# Reading the interface between a minibinder and a winged helix domain

Target, a winged helix-turn-helix DNA-binding domain protein from unclassified Caudoviricetes: MYSIQRLASMLTGGDVVAGCYYKILKAVHDGNLRDYDLNIDIYCNALSYLERCHAIKMLDSDDWAITDFGKDVVTRAENMK

Starting minibinder: NELKELEDEAFELMDEEISPEEKHRKILEIAERLEEIADESMRERVNELIEIIREVDPEESTEVLLALLFLIAYIMFAIEIKKANN

In silico complex, binder last:
């Protein structure tokens, strides 16, 4: 069935704004968030969105950690590529 | 506006303690309302998501809801770009 693969493609989309949000989620997961200029609106908006979705949580000092839900999303999306 | 209202409904659905089947039904309802308000350029993407929603098991409902929220964010971003300049 192609539906799960299509879902993963929509979540991880390369040139779509949605793909930018997934890139930020994966960066938090991998510890690579510093690779991104968070003064750019789409990236700071992605952090807010992901926090509201409970995929990431803000730590005490403007740092971010992935949640168990966020880990599950990344694992599933990456396994379906 | 109506797009913001759909976004708020989707975020509230993330926190609701309901069965996966009920969550799946509500996600589809939100996506169908999104299709009604989407302009022509976005409608194909919304229809693609609706097809995916109908095909996935209810146990995947949270991941589908996240995809819906990402699509809403994309539409809002595209509208803001048009307003800022051409």
């Amino acid at each position: 069935m192609y539906s799960i693969q299509r879902l993963a493609s929509m979540l991880t989309g390369g040139d779509v704004v949605a793909g930018c949000y997934y890139k930020i989620l994966k960066a938090v997961h991998d510890g690579n968030l510093r690779d991104y200029d968070l003064n750019i609106d789409i990236y700071c908006n992605a952090l807010s969105y992901l926090e509201r979705c409970h995929a990431i949580k803000m730590l005490d000092s403007d740092d971010w950690a992935i949640t168990d839900f966020g880990k599950d999303v990344v694992t599933r999306a990456e396994n379906m590529k | 506006n109506e797009l913001k209202e759909l976004e708020d409904e989707a975020f509230e659905l993330m926190d609701e303690e309901i069965s996966p089947e009920e969550k799946h039904r509500k996600i589809l309802e939100i996506a169908e309302r999104l299709e009604e308000i989407a302009d022509e350029s976005m409608r194909e993407r919304v229809n693609e998501l609706i097809e995916i929603i109908r095909e996935v098991d209810p146990e995947e409902s949270t991941e589908v809801l996240l995809a819906l929220l990402f699509l809403i964010a994309y539409i809002m971003f595209a509208i803001e770009i048009k307003k800022a300049n051409n």

The site is mostly helical. Target Leu7, Met10, Leu11, Tyr21, Tyr49, Cys53 and Phe69 form a largely nonpolar surface, accompanied by charged Arg6, Asp15, Asp72 and Arg76. The binder meets it with helices 1, 3 and 4.

Every structure and binding effect here is computed, and none is measured. Each mutant is compared with the baseline, the best design so far.

## Around target Tyr49 and Val17

The first swap is binder phenylalanine 11 to tryptophan, in helix 1, where the ring rests on target Tyr49, Arg52 and Cys53. The predicted verdict is a loss. No reliable bound structure emerges, so crowding by the larger ring is only a guess.

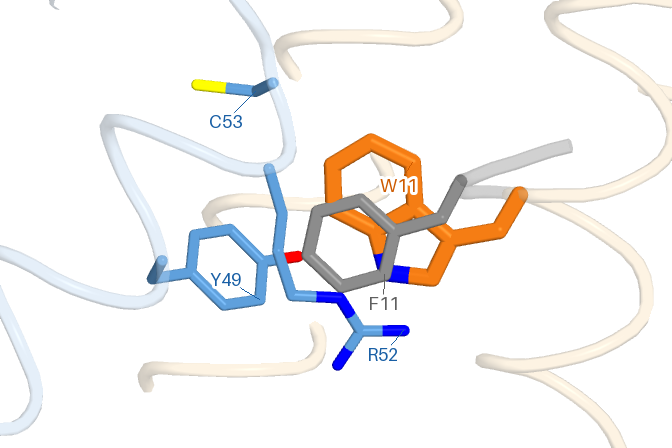
Phenylalanine 11 to tryptophan beside target Tyr49, Arg52 and Cys53, with the old side chain gray, the new one orange and target residues blue. Only one of the repeated predictions is pictured each time, with dashes for its possible hydrogen bonds; the description keeps to bonds found in a majority of the models.

Binder Tyr74, in helix 4, lies against target Val16 and Val17. With tyrosine 74 to serine, the modelled association seems to improve, and this becomes the baseline. Serine still touches Val17 and hydrogen-bonds to target Asp15, although binder Leu69 loses a backbone hydrogen bond to target Tyr49. A small hydroxyl side chain probably suits this polar edge.

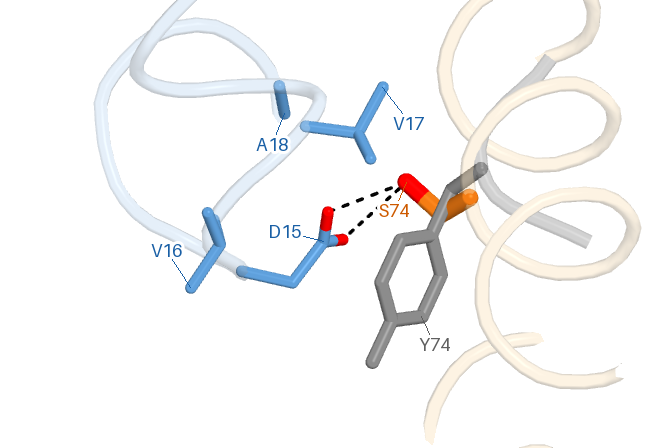
Tyrosine 74 to serine, with target Asp15, Val16, Val17 and Ala18.

In helix 1, binder Glu7 leans on target Tyr49 and hydrogen-bonds to it. Glutamate 7 to threonine is predicted to make the binder far less sticky. Its placement becomes uncertain; threonine may be too short to reach the tyrosine.

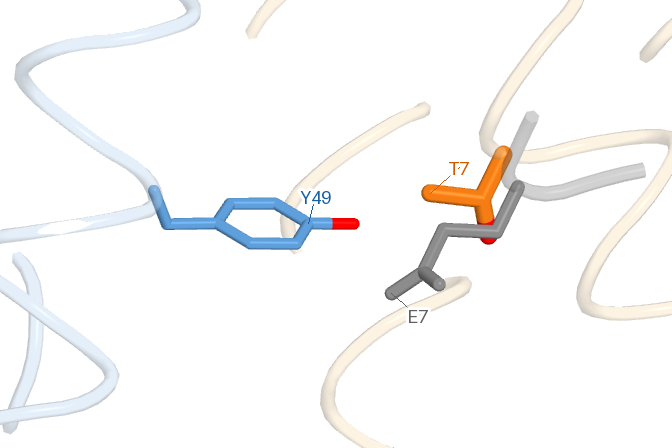
Glutamate 7 to threonine, with target Tyr49.

## Helix 3 and the central aromatic patch

The next mutant combines arginine 45 to lysine with leucine 49 to tyrosine. Binder Arg45 touches target Gly14, hydrogen-bonds to its backbone and forms a salt bridge with target Asp15, while binder Leu49 meets target Met10. Against the baseline, computed binding is far inferior. There is no dependable structure to inspect. Lysine may fail to reproduce arginine's hydrogen bonds, or tyrosine may crowd Met10.

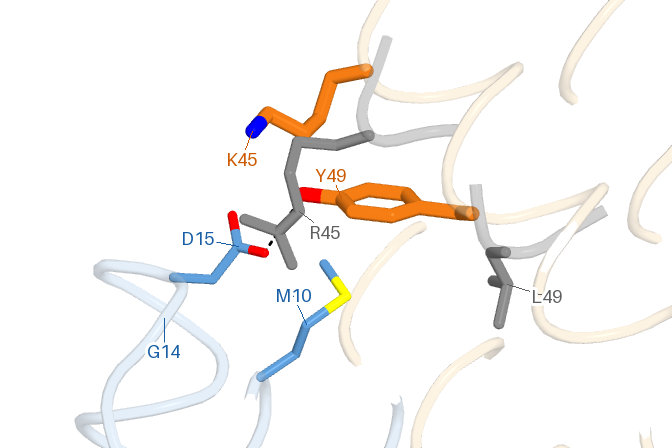
Arginine 45 to lysine and leucine 49 to tyrosine, with target Met10, Gly14 and Asp15.

Binder Glu51 forms a salt bridge with target Arg6. For glutamate 51 to phenylalanine, the model expects binding to hold, and the baseline stays. The ring only grazes Arg6, and binder Val56 picks up target Ser3. The bridge may be dispensable because binder Glu55 can also pair with Arg6.

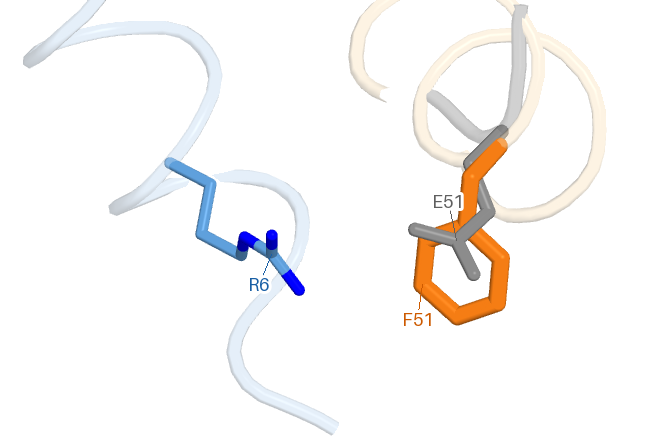
Glutamate 51 to phenylalanine, with target Arg6.

Now arginine 45 to tyrosine accompanies phenylalanine 70 to glutamine. Binder Arg45 holds target Gly14 and Asp15, while Phe70, in helix 4, nestles among target Leu11, Ala18, Tyr21 and Leu50. Predicted affinity falls sharply, and the model cannot settle on a complex. Either losing the charge pair or putting a polar amide in a greasy pocket could be responsible.

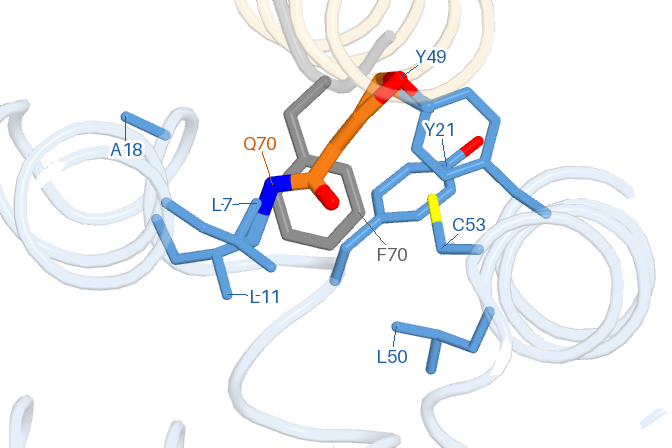
Phenylalanine 70 to glutamine, with target residues including Leu11, Ala18, Tyr21 and Leu50.

Glutamate 7 to lysine comes with alanine 73 to methionine. Binder Glu7 hydrogen-bonds to target Tyr49, and Ala73 sits against target Tyr21 and Tyr49. The computed verdict is a large loss, with no trustworthy docking. Lysine, like threonine, lacks the carboxylate that bonds to Tyr49, but methionine may also overfill alanine's space.

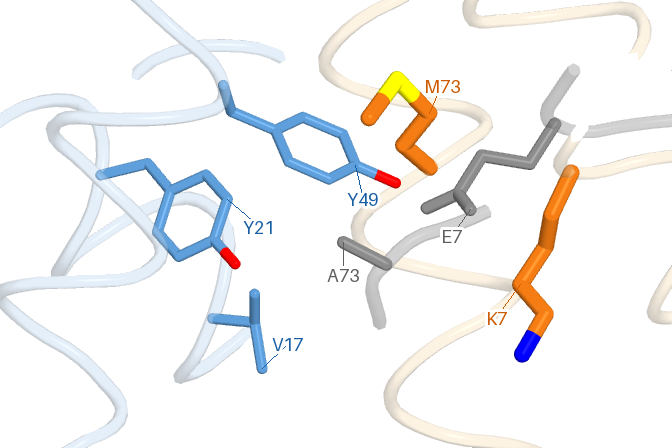
Alanine 73 to methionine and glutamate 7 to lysine, overlaid on the earlier design's pose, with target Val17, Tyr21 and Tyr49.

## Near target His54 and Phe69

The binder's own Asp15, in helix 1, hydrogen-bonds to target His54. With aspartate 15 to glutamate, the modelled association seems to deteriorate. Glutamate touches His54 without that bond, although binder Leu69 regains its backbone bond to target Tyr49. The extra carbon probably misplaces the carboxylate.

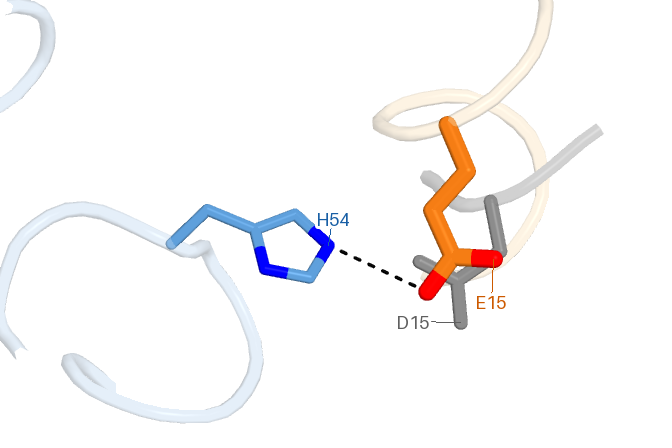
Aspartate 15 to glutamate, with target His54.

In helix 4, binder Thr62 touches target Phe69, and binder Leu69 touches target Tyr49 and Cys53. Threonine 62 to phenylalanine plus leucine 69 to proline leaves the binder much less sticky in the prediction. No convincing complex forms. Proline lacks the backbone NH a helix needs, making it a natural suspect, though the added ring could also interfere.

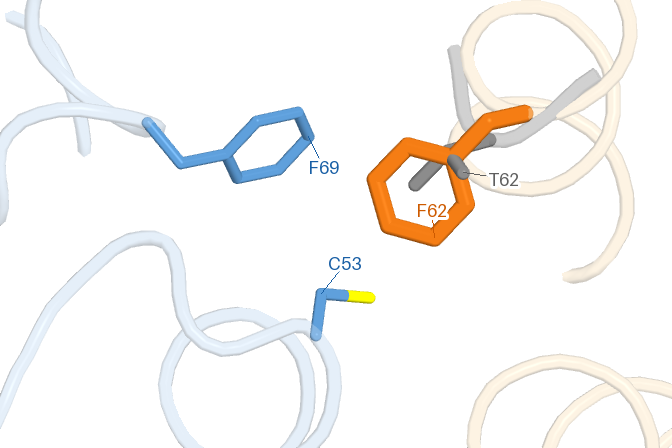
Threonine 62 to phenylalanine, with target Cys53 and Phe69.

Another mutant pairs threonine 62 to isoleucine, beside target Phe69, with phenylalanine 70 to leucine, in the pocket around target Leu11. Its predicted binding is inferior to the baseline's. Ile62 keeps the Phe69 contact. Leu70 touches target Leu11, Tyr21 and Tyr49 but misses Ala18 and Leu50. Elsewhere, binder Ile52 leaves target Met10, and binder Leu69 recovers its backbone bond. An underfilled pocket is plausible, though neither swap is isolated.

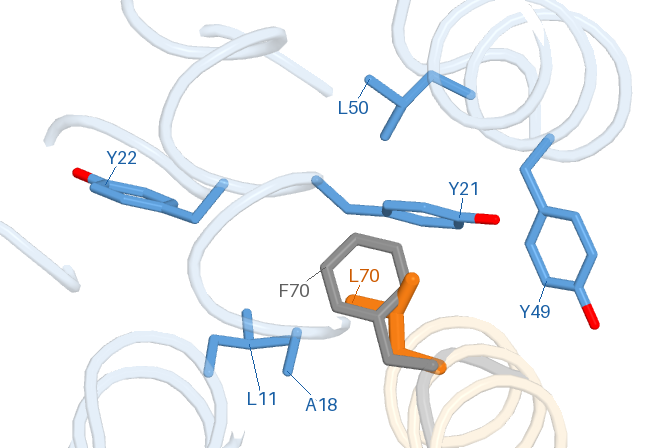
Phenylalanine 70 to leucine, with target Leu11, Ala18, Tyr21, Tyr22, Tyr49 and Leu50.

## The charges at target Asp72 and Arg76

Binder Glu60, in a loop, and Glu63, in helix 4, both form salt bridges with target Arg76. Glu60 also touches target Ile4, while Glu63 touches target Phe69 and lies near the like-charged Asp72. For glutamate 60 to alanine with glutamate 63 to aspartate, the model expects binding to fall steeply. The arrangement becomes unreliable, perhaps because one bridging group disappears while the other shortens and stays negative near Asp72.

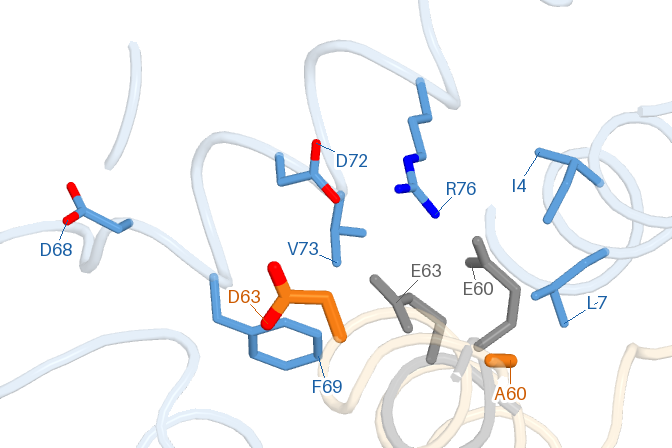
Glutamate 63 to aspartate and glutamate 60 to alanine, overlaid on the earlier design's pose, with target residues including Ile4, Phe69, Asp72 and Arg76.

Next come glutamate 51 to tyrosine and glutamate 60 to aspartate, at the binder's bridges to target Arg6 and Arg76 respectively. Predicted affinity stays about where it was, and the baseline is unchanged. Tyr51 finds no lasting partner, while Asp60 keeps both Ile4 and the Arg76 bridge. A shorter acid apparently serves at position 60.

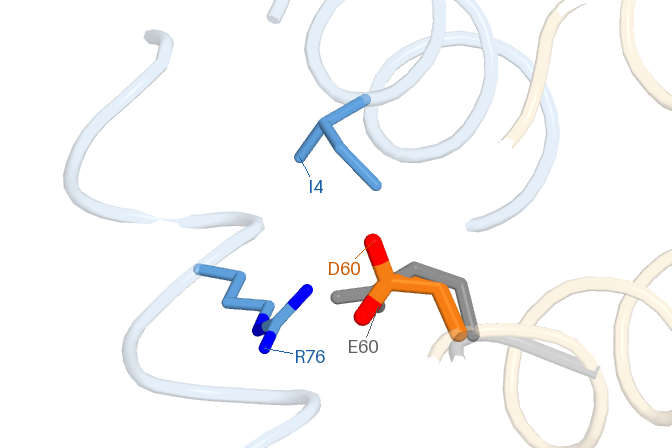
Glutamate 60 to aspartate, with target Ile4 and Arg76.

Glutamate 63 to lysine is tested with methionine 76 to lysine. Binder Glu63 lies between target Asp72 and Arg76, and binder Met76 has no consistent contact. The predicted verdict is a gain, and both swaps enter the baseline. Lys63 forms a salt bridge with Asp72, though it now rests against the like-charged Arg76. Binder Lys76 just brushes target Tyr49, and binder Val56 meets target Ser3. Pairing with Asp72 may explain the gain, but the swaps cannot be separated.

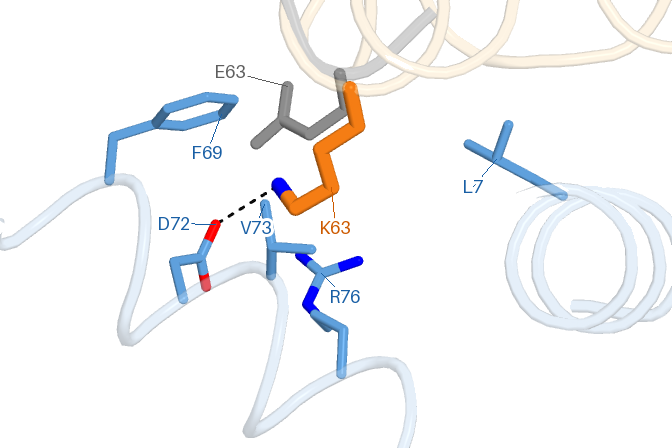
Glutamate 63 to lysine, with target Leu7, Phe69, Asp72, Val73 and Arg76.

## Helix 4 from target Cys53 to Asn45

Binder Phe11 rests on target Tyr49, Arg52 and Cys53, and binder Leu66 fits among target Leu11, Cys53, Phe69 and Val73. With phenylalanine 11 to methionine and leucine 66 to tyrosine, the modelled association seems to deteriorate badly, leaving no credible bound structure. Methionine may miss phenylalanine's flat packing, or tyrosine may be too bulky for its pocket.

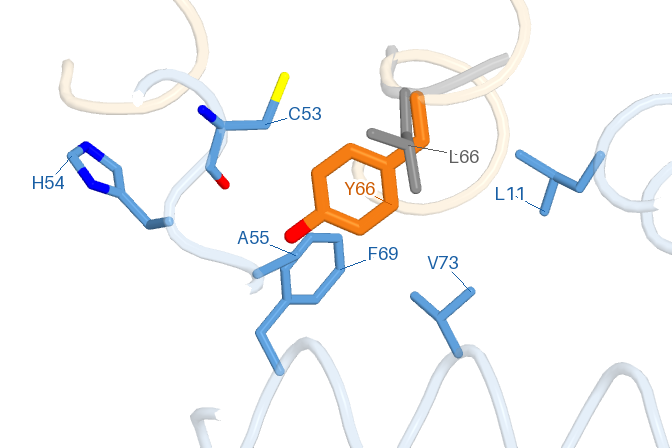
Leucine 66 to tyrosine, overlaid on the earlier design's pose, with target Leu11, Cys53, His54, Ala55, Phe69 and Val73.

In that same pocket, leucine 66 to methionine is tried alone. It is predicted to make the binder stickier and joins the baseline. Methionine keeps the same neighbours. Binder Lys63 shifts its packing from target Arg76 to Phe69, and binder Phe11 loses target Cys53. These contacts do not clearly explain the gain; a flexible, unbranched chain may simply fit better.

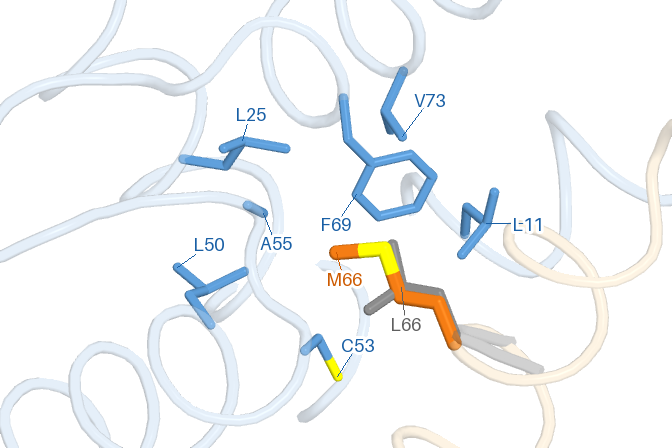
Leucine 66 to methionine, with target residues including Leu11, Cys53, Phe69 and Val73.

Glutamate 59 to serine alters a binder loop residue with no persistent target contact, while phenylalanine 77 to tyrosine alters a helix 4 ring lying on target Val17. Set against the baseline, this mutant has superior computed binding, and both swaps are kept. Ser59 remains unengaged. Tyr77 keeps Val17, adds target Ile42 and hydrogen-bonds to target Asn45. The new hydroxyl is the likelier contributor, though it is not tested alone.

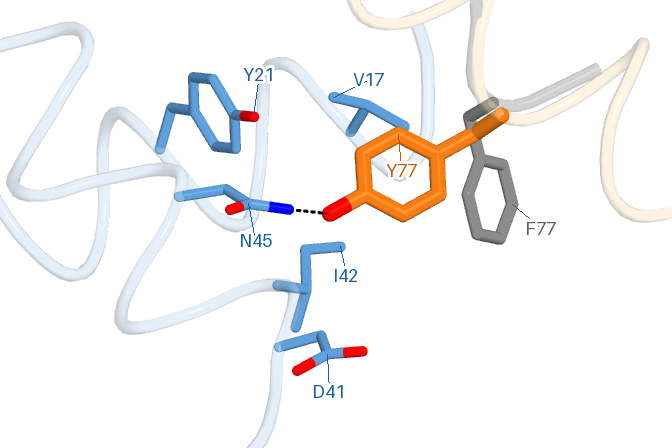
Phenylalanine 77 to tyrosine, with target Val17, Tyr21, Asp41, Ile42 and Asn45.

## What this target wants

The best design carries Ser59, Lys63, Met66, Ser74, Lys76 and Tyr77. It is predicted to bind far better than the start, with a confidently modelled interface.

Final sequence: NELKELEDEAFELMDEEISPEEKHRKILEIAERLEEIADESMRERVNELIEIIREVDPSESTKVLMALLFLIASIKYAIEIKKANN

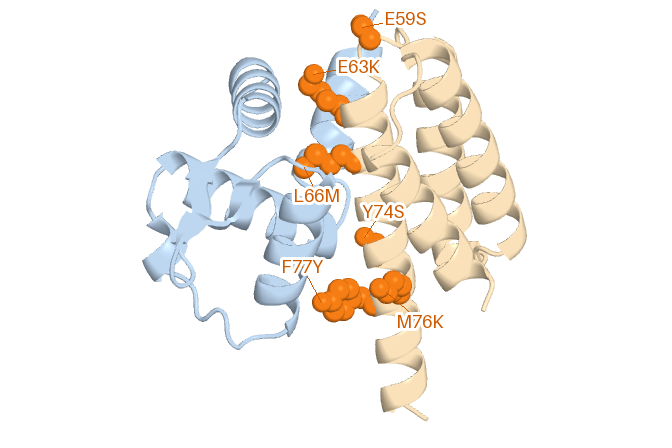
The whole final complex, with the target pale blue, the binder pale orange and side chains that differ from the start as orange spheres.

The predictions favor a closely fitted nonpolar core. Binder Met66 and Phe70 cover the surface around target Leu11, Phe11 and the small Ala73 flank target Tyr49, and Leu49 and Ile52 meet target Met10.

Around that core, they favor polar groups with the right reach: binder Glu7 for target Tyr49, binder Asp15 for target His54, and binder Arg45 and Ser74 for target Asp15. An acid at binder position 60 suits target Arg76. Binder Lys63 for target Asp72 and Tyr77 for target Asn45 also look favorable, though each arrives with a second swap. Binder position 51 tolerates aromatic replacements.

Single swaps argue against tryptophan at binder position 11, threonine at 7 and glutamate at 15. Paired swaps suggest, less firmly, avoiding a smaller or polar residue at 70, tyrosine at 66, extra bulk at 49 or 73, replacement of Arg45, loss of the acid at 60, and proline within helix 4.